The target was the type IV toxin-antitoxin system AbiEi family antitoxin domain-containing protein from *Deinococcus*, possibly only one domain of it.

Target sequence: MPRHEEQFQTMRVLGAGLRAPVRTALEVAGRLGIDDKAARARLRTLIARGDVERLPNGTYRLTAQGAERLRVQDRRLKKRRGHAPLGRAV

Starting binder, the first baseline: MSKEQKELLELFIELINIGASSRKRAAKVTKKINDFVEKYGPNTEEFNERYLAFFVLFDKHSNKSSGPFSDKQKKELIKAAKLIVEALN

Here is the predicted structure of the unmutated complex.
Amino acid sequence: MPRHEEQFQTMRVLGAGLRAPVRTALEVAGRLGIDDKAARARLRTLIARGDVERLPNGTYRLTAQGAERLRVQDRRLKKRRGHAPLGRAV
Amino acid sequence: MSKEQKELLELFIELINIGASSRKRAAKVTKKINDFVEKYGPNTEEFNERYLAFFVLFDKHSNKSSGPFSDKQKKELIKAAKLIVEALN
């Protein structure tokens, strides 16, 4: 999987939320099907970019920037898959 | 205990017994737990808080250990897991 898509896949795990706004690295690893060290490495990259923050109790969440960037990327992916924008509606 | 409660508790016990011995195995079992809870878990504040508390506690113990958890650590985690299972409907 390309690095760009791996980053957004990780952000989606945090954005989808399993009924909570935050997750531990092990939960992220479980959702992604990767080991814990790989999940932590992806989270560190996203933290360095300002898309994810780590809380004092060792949990992670999207920042406002990360949430917005994820929304923009998901809109772009819908266009690539041939989803036309809604026509002009009144 | 219901069949779903038994199944979930067994997954948590499997994870607890791995401890910090294998991050790869722990992630695999956590995937099974995540998938189970996504399908069967209630969307209540009580369940969600107990679920998160378990993983926060697990992470805390994993950062202090490089192998199996001590008996004391396992007992704490089993207690936390039972609280999750009790909240499963």
């Amino acid at each position: 999987m390309p690095r760009h898509e791996e980053q957004f896949q990780t952000m989606r795990v945090l954005g989808a939320g399993l009924r909570a706004p935050v997750r531990t690295a092990l939960e992220v690893a479980g959702r992604l099907g990767i080991d814990d060290k790989a999940a932590r490495a992806r989270l560190r990259t996203l933290i360095a970019r300002g898309d994810v923050e780590r809380l004092p109790n060792g949990t992670y969440r999207l920042t406002a920037q990360g949430a917005e960037r994820l929304r923009v990327q998901d809109r772009r992916l819908k266009k690539r898959r041939g989803h036309a924008p809604l026509g002009r509606a009144v | 205990m219901s069949k779903e409660q038994k199944e979930l508790l067994e997954l948590f016990i499997e994870l607890i017994n791995i401890g910090a011995s294998s991050r790869k195995r722990a992630a695999k079992v956590t995937k099974k737990i995540n998938d189970f809870v996504e399908k069967y878990g209630p969307n209540t504040e009580e369940f969600n808080e107990r679920y998160l508390a378990f993983f926060v506690l697990f992470d805390k113990h994993s950062n202090k250990s490089s192998g199996p958890f001590s008996d004391k650590q396992k007992k704490e985690l089993i207690k936390a897991a039972k609280l999750i299972v009790e909240a499963l409907n």

The structures here are computed models, and the outcomes are likewise calculated interface predictions, not measurements of binding.

## Round 1: F55A

Binder F55 sat on helix 3, where its aromatic ring lay against target T24, L26 and E27. The replacement cut that large side chain back to a single methyl group. It was computed to be strongly unfavorable, and the baseline stayed as it was. The model of the variant was too uncertain for its contacts to be read. The likely reason is the loss of nonpolar bulk beside target L26.

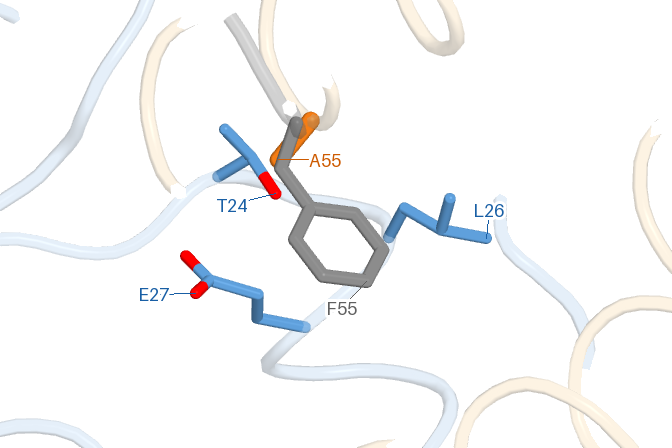
F55A, with the old side chain in gray, the new one in orange and target residues T24, L26 and E27 in blue. In every panel, a dashed line is a polar contact in that particular model; the text counts only contacts that most of the models share.

## Round 2: N48M

Binder N48, near the start of helix 3, packed against target R19, and its side chain hydrogen-bonded to that residue's backbone. The replacement exchanged a polar amide for a longer, nonpolar thioether. Predicted affinity was higher, so N48M was carried into the new baseline. M48 gave up the hydrogen bond but still packed on target R19. Elsewhere, binder D35 gained a salt bridge with target R31, and the side chain of binder E38 gained a hydrogen bond to the backbone of target R19. Binder L15 lost its contact with target L26. These new polar contacts may have outweighed the one given up.

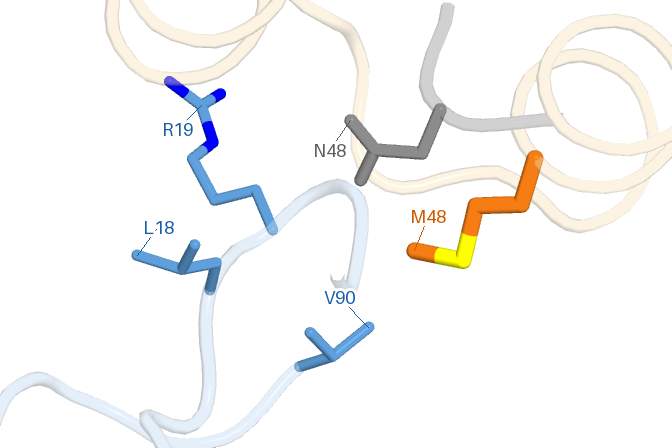
N48M, shown with target residues L18, R19 and V90.

## Round 3: A27L

Binder A27 lay on helix 2, its small side chain against target A29. Leucine kept the nonpolar character but added considerable bulk. The calculation strongly disfavored the replacement, and the baseline was kept. No reliable arrangement emerged for L27, so its new contacts are unknown. One inference is that the helices sit too close together here to admit a larger side chain.

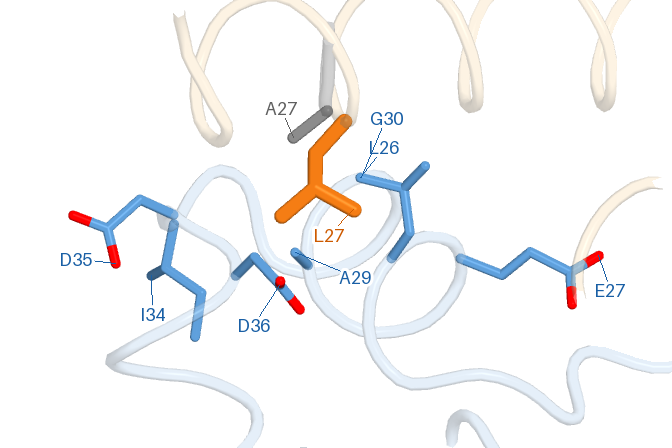
A27L, with the variant laid onto the earlier design's pose, near target residues including L26, A29, G30 and D36.

## Round 4: P42K

Binder P42 belonged to the loop between helices 2 and 3 and made only a slight contact with target R19. Lysine replaced a rigid, nonpolar ring with a flexible, positively charged chain. The change was predicted to be strongly deleterious and was not kept. K42 held no lasting contact with the target, and the whole binder shifted in its modelled pose. Binder A27 lost target A29, and the salt bridge between binder D35 and target R31 disappeared. Placing a positive charge near target R19, itself positive, probably did not help.

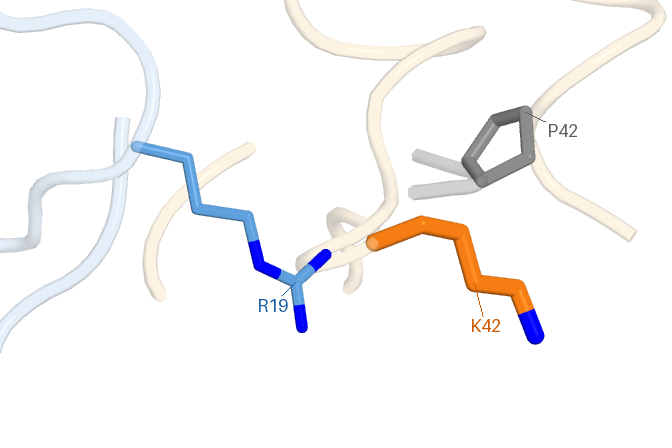
P42K, shown with target residue R19.

## Round 5: T30I

Binder T30, in the middle of helix 2, packed on target L26 and E27. Isoleucine is similar in shape but slightly larger, and it has no hydroxyl group. Predicted affinity was far lower, leaving the baseline unchanged. The modelled interface was no longer trustworthy, so the contacts of I30 cannot be described. The drop may reflect limited room for extra bulk at this point.

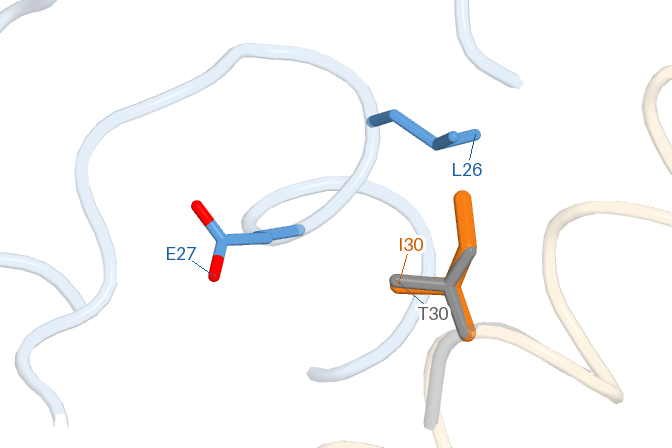
T30I, with the variant laid onto the earlier design's pose, near target residues L26 and E27.

## Round 6: E38S and L52N

Two residues changed together. Binder E38, toward the end of helix 2, packed on target L18 and R19, and both its backbone and its side chain hydrogen-bonded to target R19. Binder L52, on helix 3, packed on target R23. Serine removed a negative charge, while asparagine put a polar amide where a nonpolar side chain had been. The pair was computed to be strongly unfavorable, and neither replacement was kept. The interface could not be modelled with confidence. Losing an acid near target R19 and nonpolar surface at position 52 could each have contributed, but this round cannot separate them.

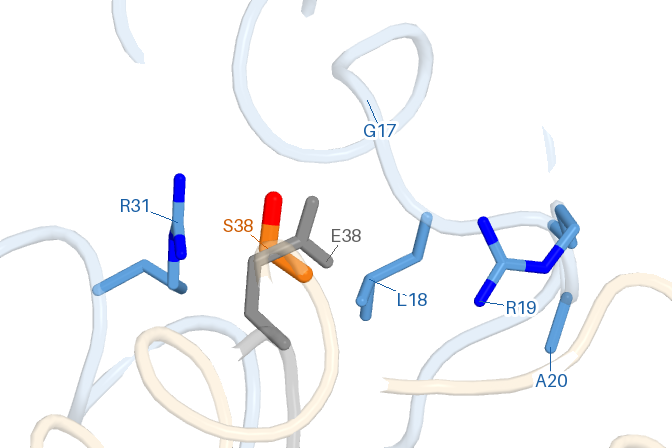
E38S, shown with target residues G17, L18, R19, A20 and R31.

## Round 7: K31Q

Binder K31, on helix 2, packed on target G30 and lay close to the like-charged target R31. Glutamine kept a fairly long polar side chain but removed the positive charge. The calculation disfavored it, and the baseline stood. Q31 still packed on target G30 and even gained a hydrogen bond to that residue's backbone. Relief from the nearby positive charge might also have been expected to help. The contacts therefore do not explain the lower prediction.

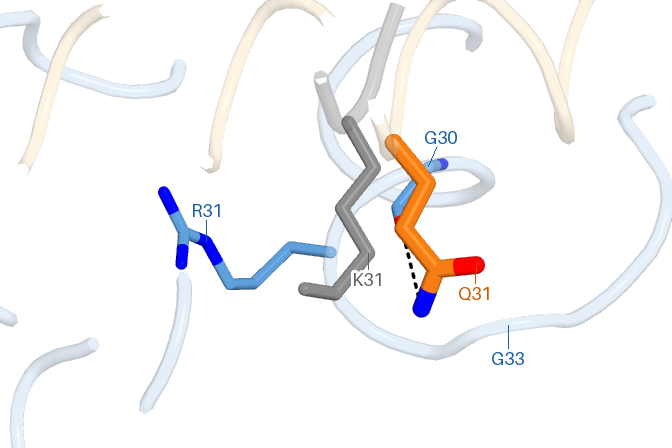
K31Q, shown with target residues G30, R31 and G33.

## Round 8: F55Y

In the current baseline, binder F55 packed on target L26 and E27. Tyrosine preserved the aromatic ring and added one hydroxyl group. It was predicted to be deleterious, so phenylalanine stayed. Y55 touched target T24 as well as L26 and E27, but the side chain of binder E38 lost its hydrogen bond to the backbone of target R19. The added polar group may have been poorly suited to this largely nonpolar contact, although Y55 itself lost no neighbor.

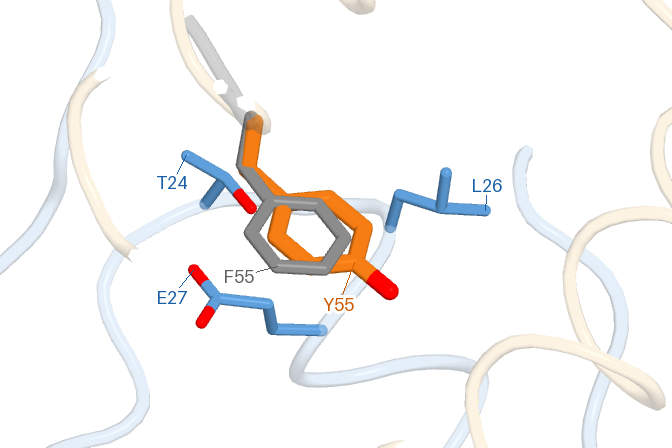
F55Y, shown with target residues T24, L26 and E27.

## Round 9: K24A and A26N

Both changes fell on helix 2. Binder K24 was only marginally in contact with target D35, and binder A26 was equally marginal against target L26. The first replacement removed a charged chain; the second introduced a polar amide. Together they gave a lower predicted affinity, and neither was carried forward. A24 remained at the edge of target D35, while N26 now packed on target L26. Losing a positive charge near an acid and setting an amide against leucine are both plausible costs, but their shares are unknown.

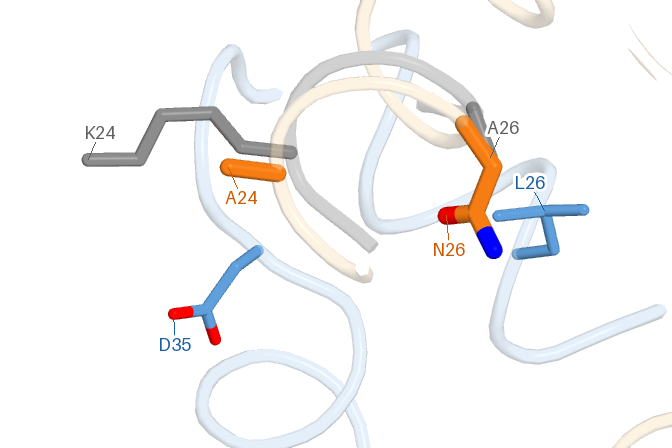
K24A and A26N, shown with target residues L26 and D35.

## Round 10: K24P and A26E

The same two helix 2 positions changed again, from the same slight contacts with target D35 and L26. This time proline replaced the lysine, and glutamate replaced the alanine. The combination was strongly disfavored by the calculation, and the baseline remained. No dependable contacts could be assigned to either new residue. Proline commonly disrupts a helix, which offers a likely reason, but the accompanying A26E prevents a firm assignment.

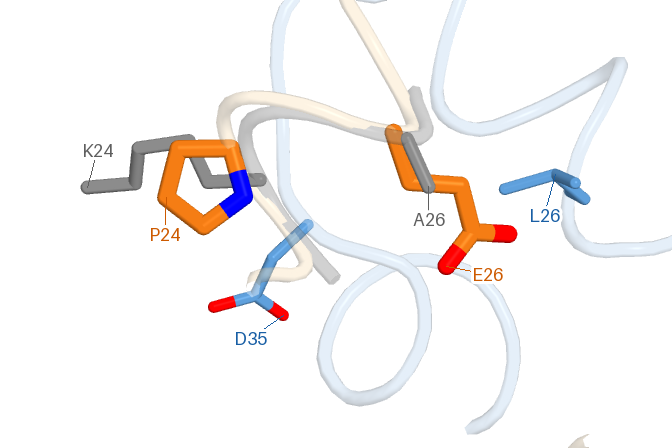
K24P and A26E, with the variant laid onto the earlier design's pose, near target residues L26 and D35.

## Round 11: T30W

Binder T30 still rested against target L26 and E27. Tryptophan replaced this small side chain with the largest of the standard ones. Predicted affinity was far lower, and threonine was retained. The model offered no trustworthy placement for W30. As with isoleucine here, added size is the simplest suspect, since the helix appears to lie close to the target.

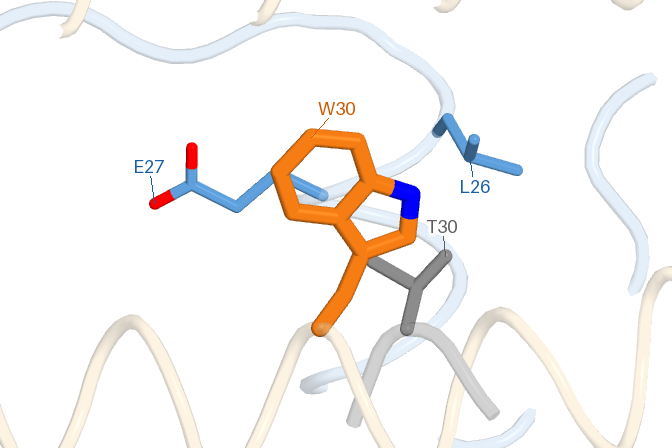
T30W, shown with target residues L26 and E27.

## Round 12: L52Q

Binder L52, on helix 3, packed on target R23. Glutamine was of similar length but ended in a polar amide. On its own, this replacement was computed to be strongly unfavorable, and leucine stayed in the baseline. The new side chain's contacts could not be read from so uncertain a model. The result suggests that position 52 needs nonpolar character, which also makes L52N a credible contributor to the earlier paired result.

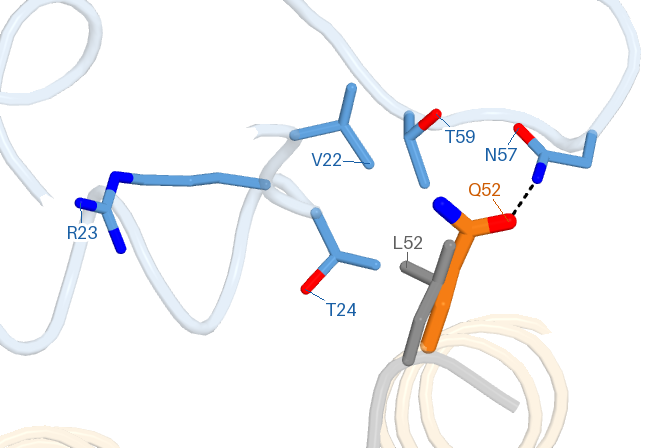
L52Q, shown with target residues V22, R23, T24, N57 and T59.

## Round 13: N34L and D59E

Binder N34, on helix 2, hydrogen-bonded to target E27, and binder D59, on helix 3, formed a salt bridge with target R40. Leucine replaced the amide with a nonpolar side chain; glutamate kept the acid but lengthened its chain. The pair was predicted to be neutral, so the baseline was left alone. L34 packed on target E27 and R31 instead of hydrogen-bonding. E59 kept its salt bridge but also came near the like-charged target D36, while binder N63 gained a hydrogen bond to target R40. These gains and costs may roughly have balanced.

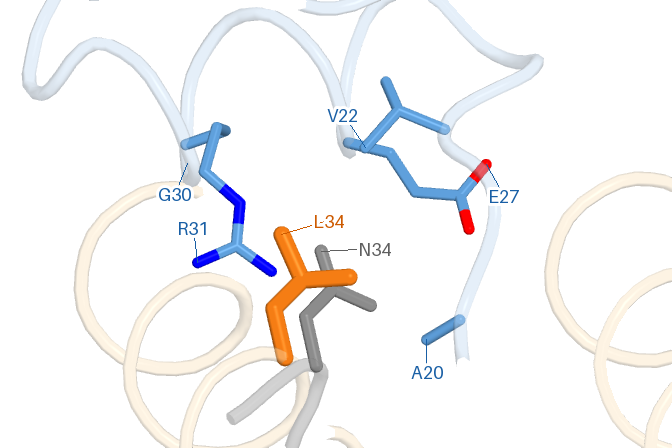
N34L, shown with target residues A20, V22, E27, G30 and R31.

## Round 14: P42L

Binder P42, in the loop, still made its slight contact with target R19. Leucine kept a nonpolar side chain but gave up proline's rigid ring. The replacement was predicted to be deleterious, and proline remained. L42 made no lasting contact with the target. Binder E38 gained a salt bridge with target R31, but binder D35 lost its own to the same residue. Since lysine also failed to improve the prediction here, proline's rigidity may help hold the loop, though the contacts do not show this directly.

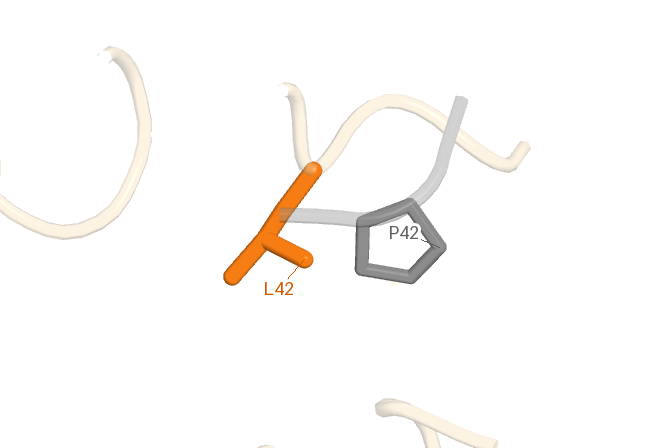
P42L, with the old binder laid onto the new pose; no target residue is close enough to be drawn.

## Round 15: K31R and Y51W

Binder K31 packed on target G30 near the like-charged target R31, and binder Y51, on helix 3, packed on target A20. Arginine retained the positive charge in a larger group, while tryptophan enlarged the aromatic side chain. Together they were computed to be strongly unfavorable, and both were set aside. R31 on the binder still packed on target G30. W51 packed on target P21 and hydrogen-bonded to its backbone and to target E27, but binder E38 lost its contact with target L18 and its side chain's hydrogen bond to the backbone of target R19. Extra bulk may have disturbed the neighboring contacts; neither replacement can be blamed alone.

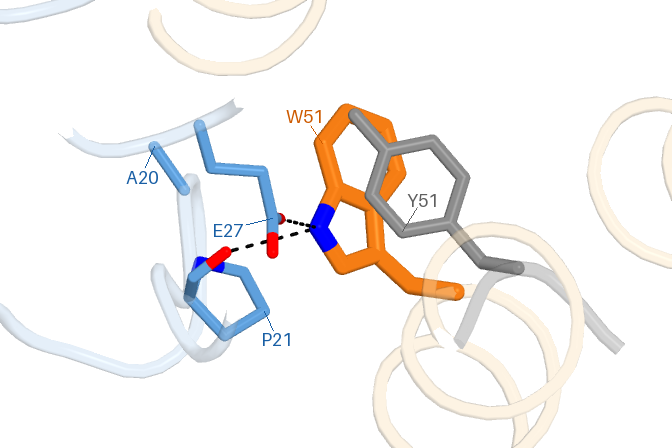
Y51W, shown with target residues A20, P21 and E27.

## Round 16: K31V

Binder K31 was in the same setting, against target G30 and close to target R31. Valine made the side chain short, nonpolar and uncharged. The calculation strongly disfavored it, and lysine was kept. V31 packed on both target G30 and R31, yet binder A27 lost target A29, binder T30 lost target L26, and binder E38 lost target L18. Those losses fit the poorer prediction, but why this replacement caused them is not clear.

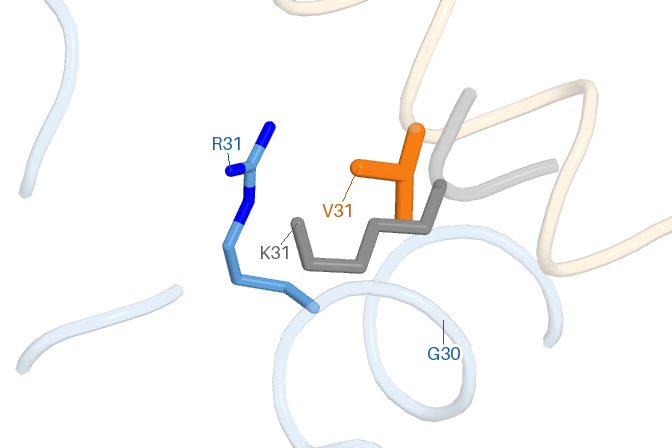
K31V, shown with target residues G30 and R31.

## Round 17: F55M

Binder F55 once more packed on target L26 and E27. Methionine exchanged the aromatic ring for a flexible, nonpolar chain. Predicted affinity was higher, and F55M joined the baseline. M55 packed on target E27 but no longer on L26, so the contact list alone does not account for the gain. Methionine does keep more nonpolar bulk than alanine and lacks tyrosine's hydroxyl, which is consistent with the other outcomes at this position.

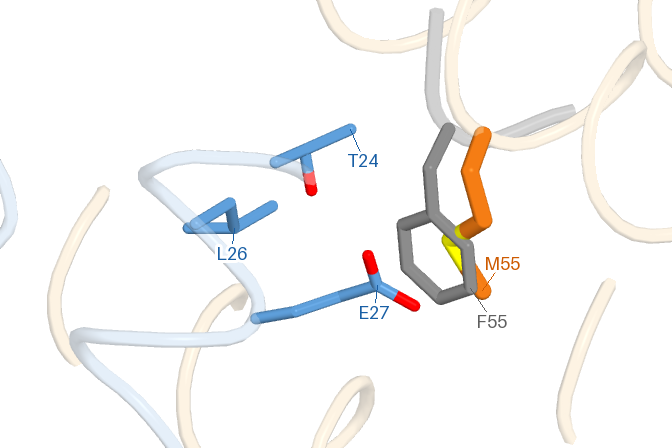
F55M, shown with target residues T24, L26 and E27.

## Round 18: N43H

Binder N43, in the loop before helix 3, was barely within reach of target R19. Histidine replaced its small amide with a larger aromatic ring. The change was predicted to be strongly deleterious and was rejected. H43 found no lasting contact, and binder E38 and G41 lost their hydrogen bonds with target R19. The bulkier ring may have displaced the loop from that residue.

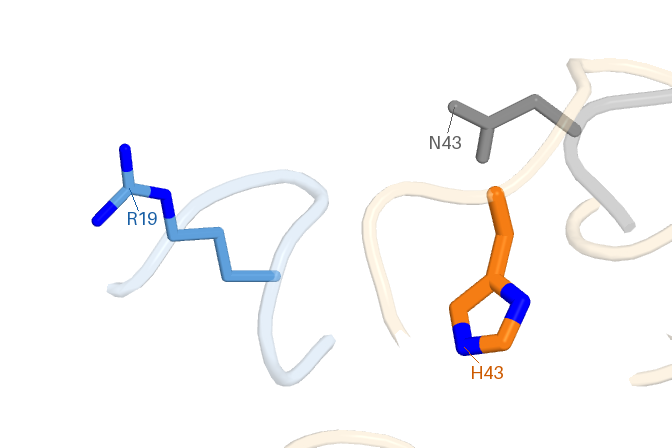
N43H, shown with target residue R19.

## Round 19: V56Q and S62L

Both residues lay on helix 3. Binder V56 packed on target N57, whereas binder S62 had no lasting contact with the target. Glutamine brought a polar amide to the first position, and leucine brought nonpolar bulk to the second. The pair was favored by the calculation, and both replacements entered the baseline. The side chain of Q56 hydrogen-bonded to the backbone of target N57 and packed on N57 and T59; L62 packed on target L26 and D36. Binder R23 also reached target D35 and K37, while M48 lost target R19. A polar side chain beside polar neighbors and a nonpolar one beside leucine both make sense, but the credit cannot be divided.

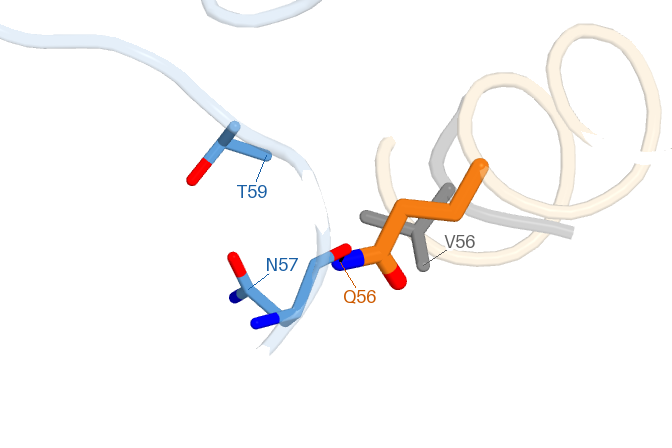
V56Q, shown with target residues N57 and T59.

## The final design

The last baseline was the best design of the run. It carried N48M, F55M, V56Q and S62L, and its predicted affinity was far higher than that of the starting binder.

Final binder: MSKEQKELLELFIELINIGASSRKRAAKVTKKINDFVEKYGPNTEEFMERYLAFMQLFDKHLNKSSGPFSDKQKKELIKAAKLIVEALN

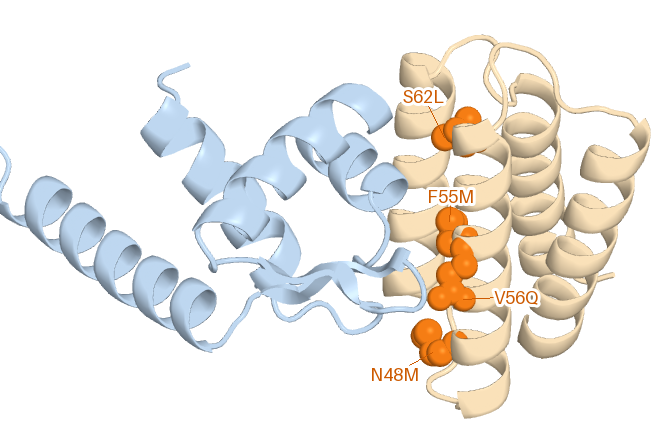
The whole final complex, with the target in pale blue, the binder in pale orange and the side chains that differ from the start as orange spheres.

## What this target wants from a binder

The predictions favor a binder that lays helices 2 and 3 against the target, with nonpolar side chains around target L26 and polar or charged ones around its rim. On helix 3, position 55 should be nonpolar and fairly large: methionine did best, phenylalanine was next, and tyrosine and especially alanine fared worse. Position 52 should stay leucine, since glutamine alone was strongly disfavored. Methionine is favored at 48. Glutamine at 56 and leucine at 62 are favored as a pair.

Helix 2 calls for small side chains where it runs close to the target. Alanine at 27 and threonine at 30 should be kept, because every larger replacement tried there was strongly disfavored. Lysine is the safest choice at 31, although its contacts do not explain why, and arginine was tried only alongside Y51W. Positions 24 and 26 were changed only together, so their separate needs remain open.

Charge should complement the target. In the final model, binder R23 paired with target D36, binder D35 with target R31, and binder D59 with target R40. These pairings are sensible to preserve, though none was tested by removing its charge. Binder E38 hydrogen-bonded to target R19, but its only replacement came with L52N, so its own importance is unproven. In the loop, P42 and N43 are best left alone: they touched the target lightly, yet every replacement tried there lowered the prediction.

The main things to avoid are extra bulk at 27 and 30, polar side chains at 52, and a severely shortened side chain at 55. A new contact is not enough by itself, since several disfavored variants gained one while losing others nearby.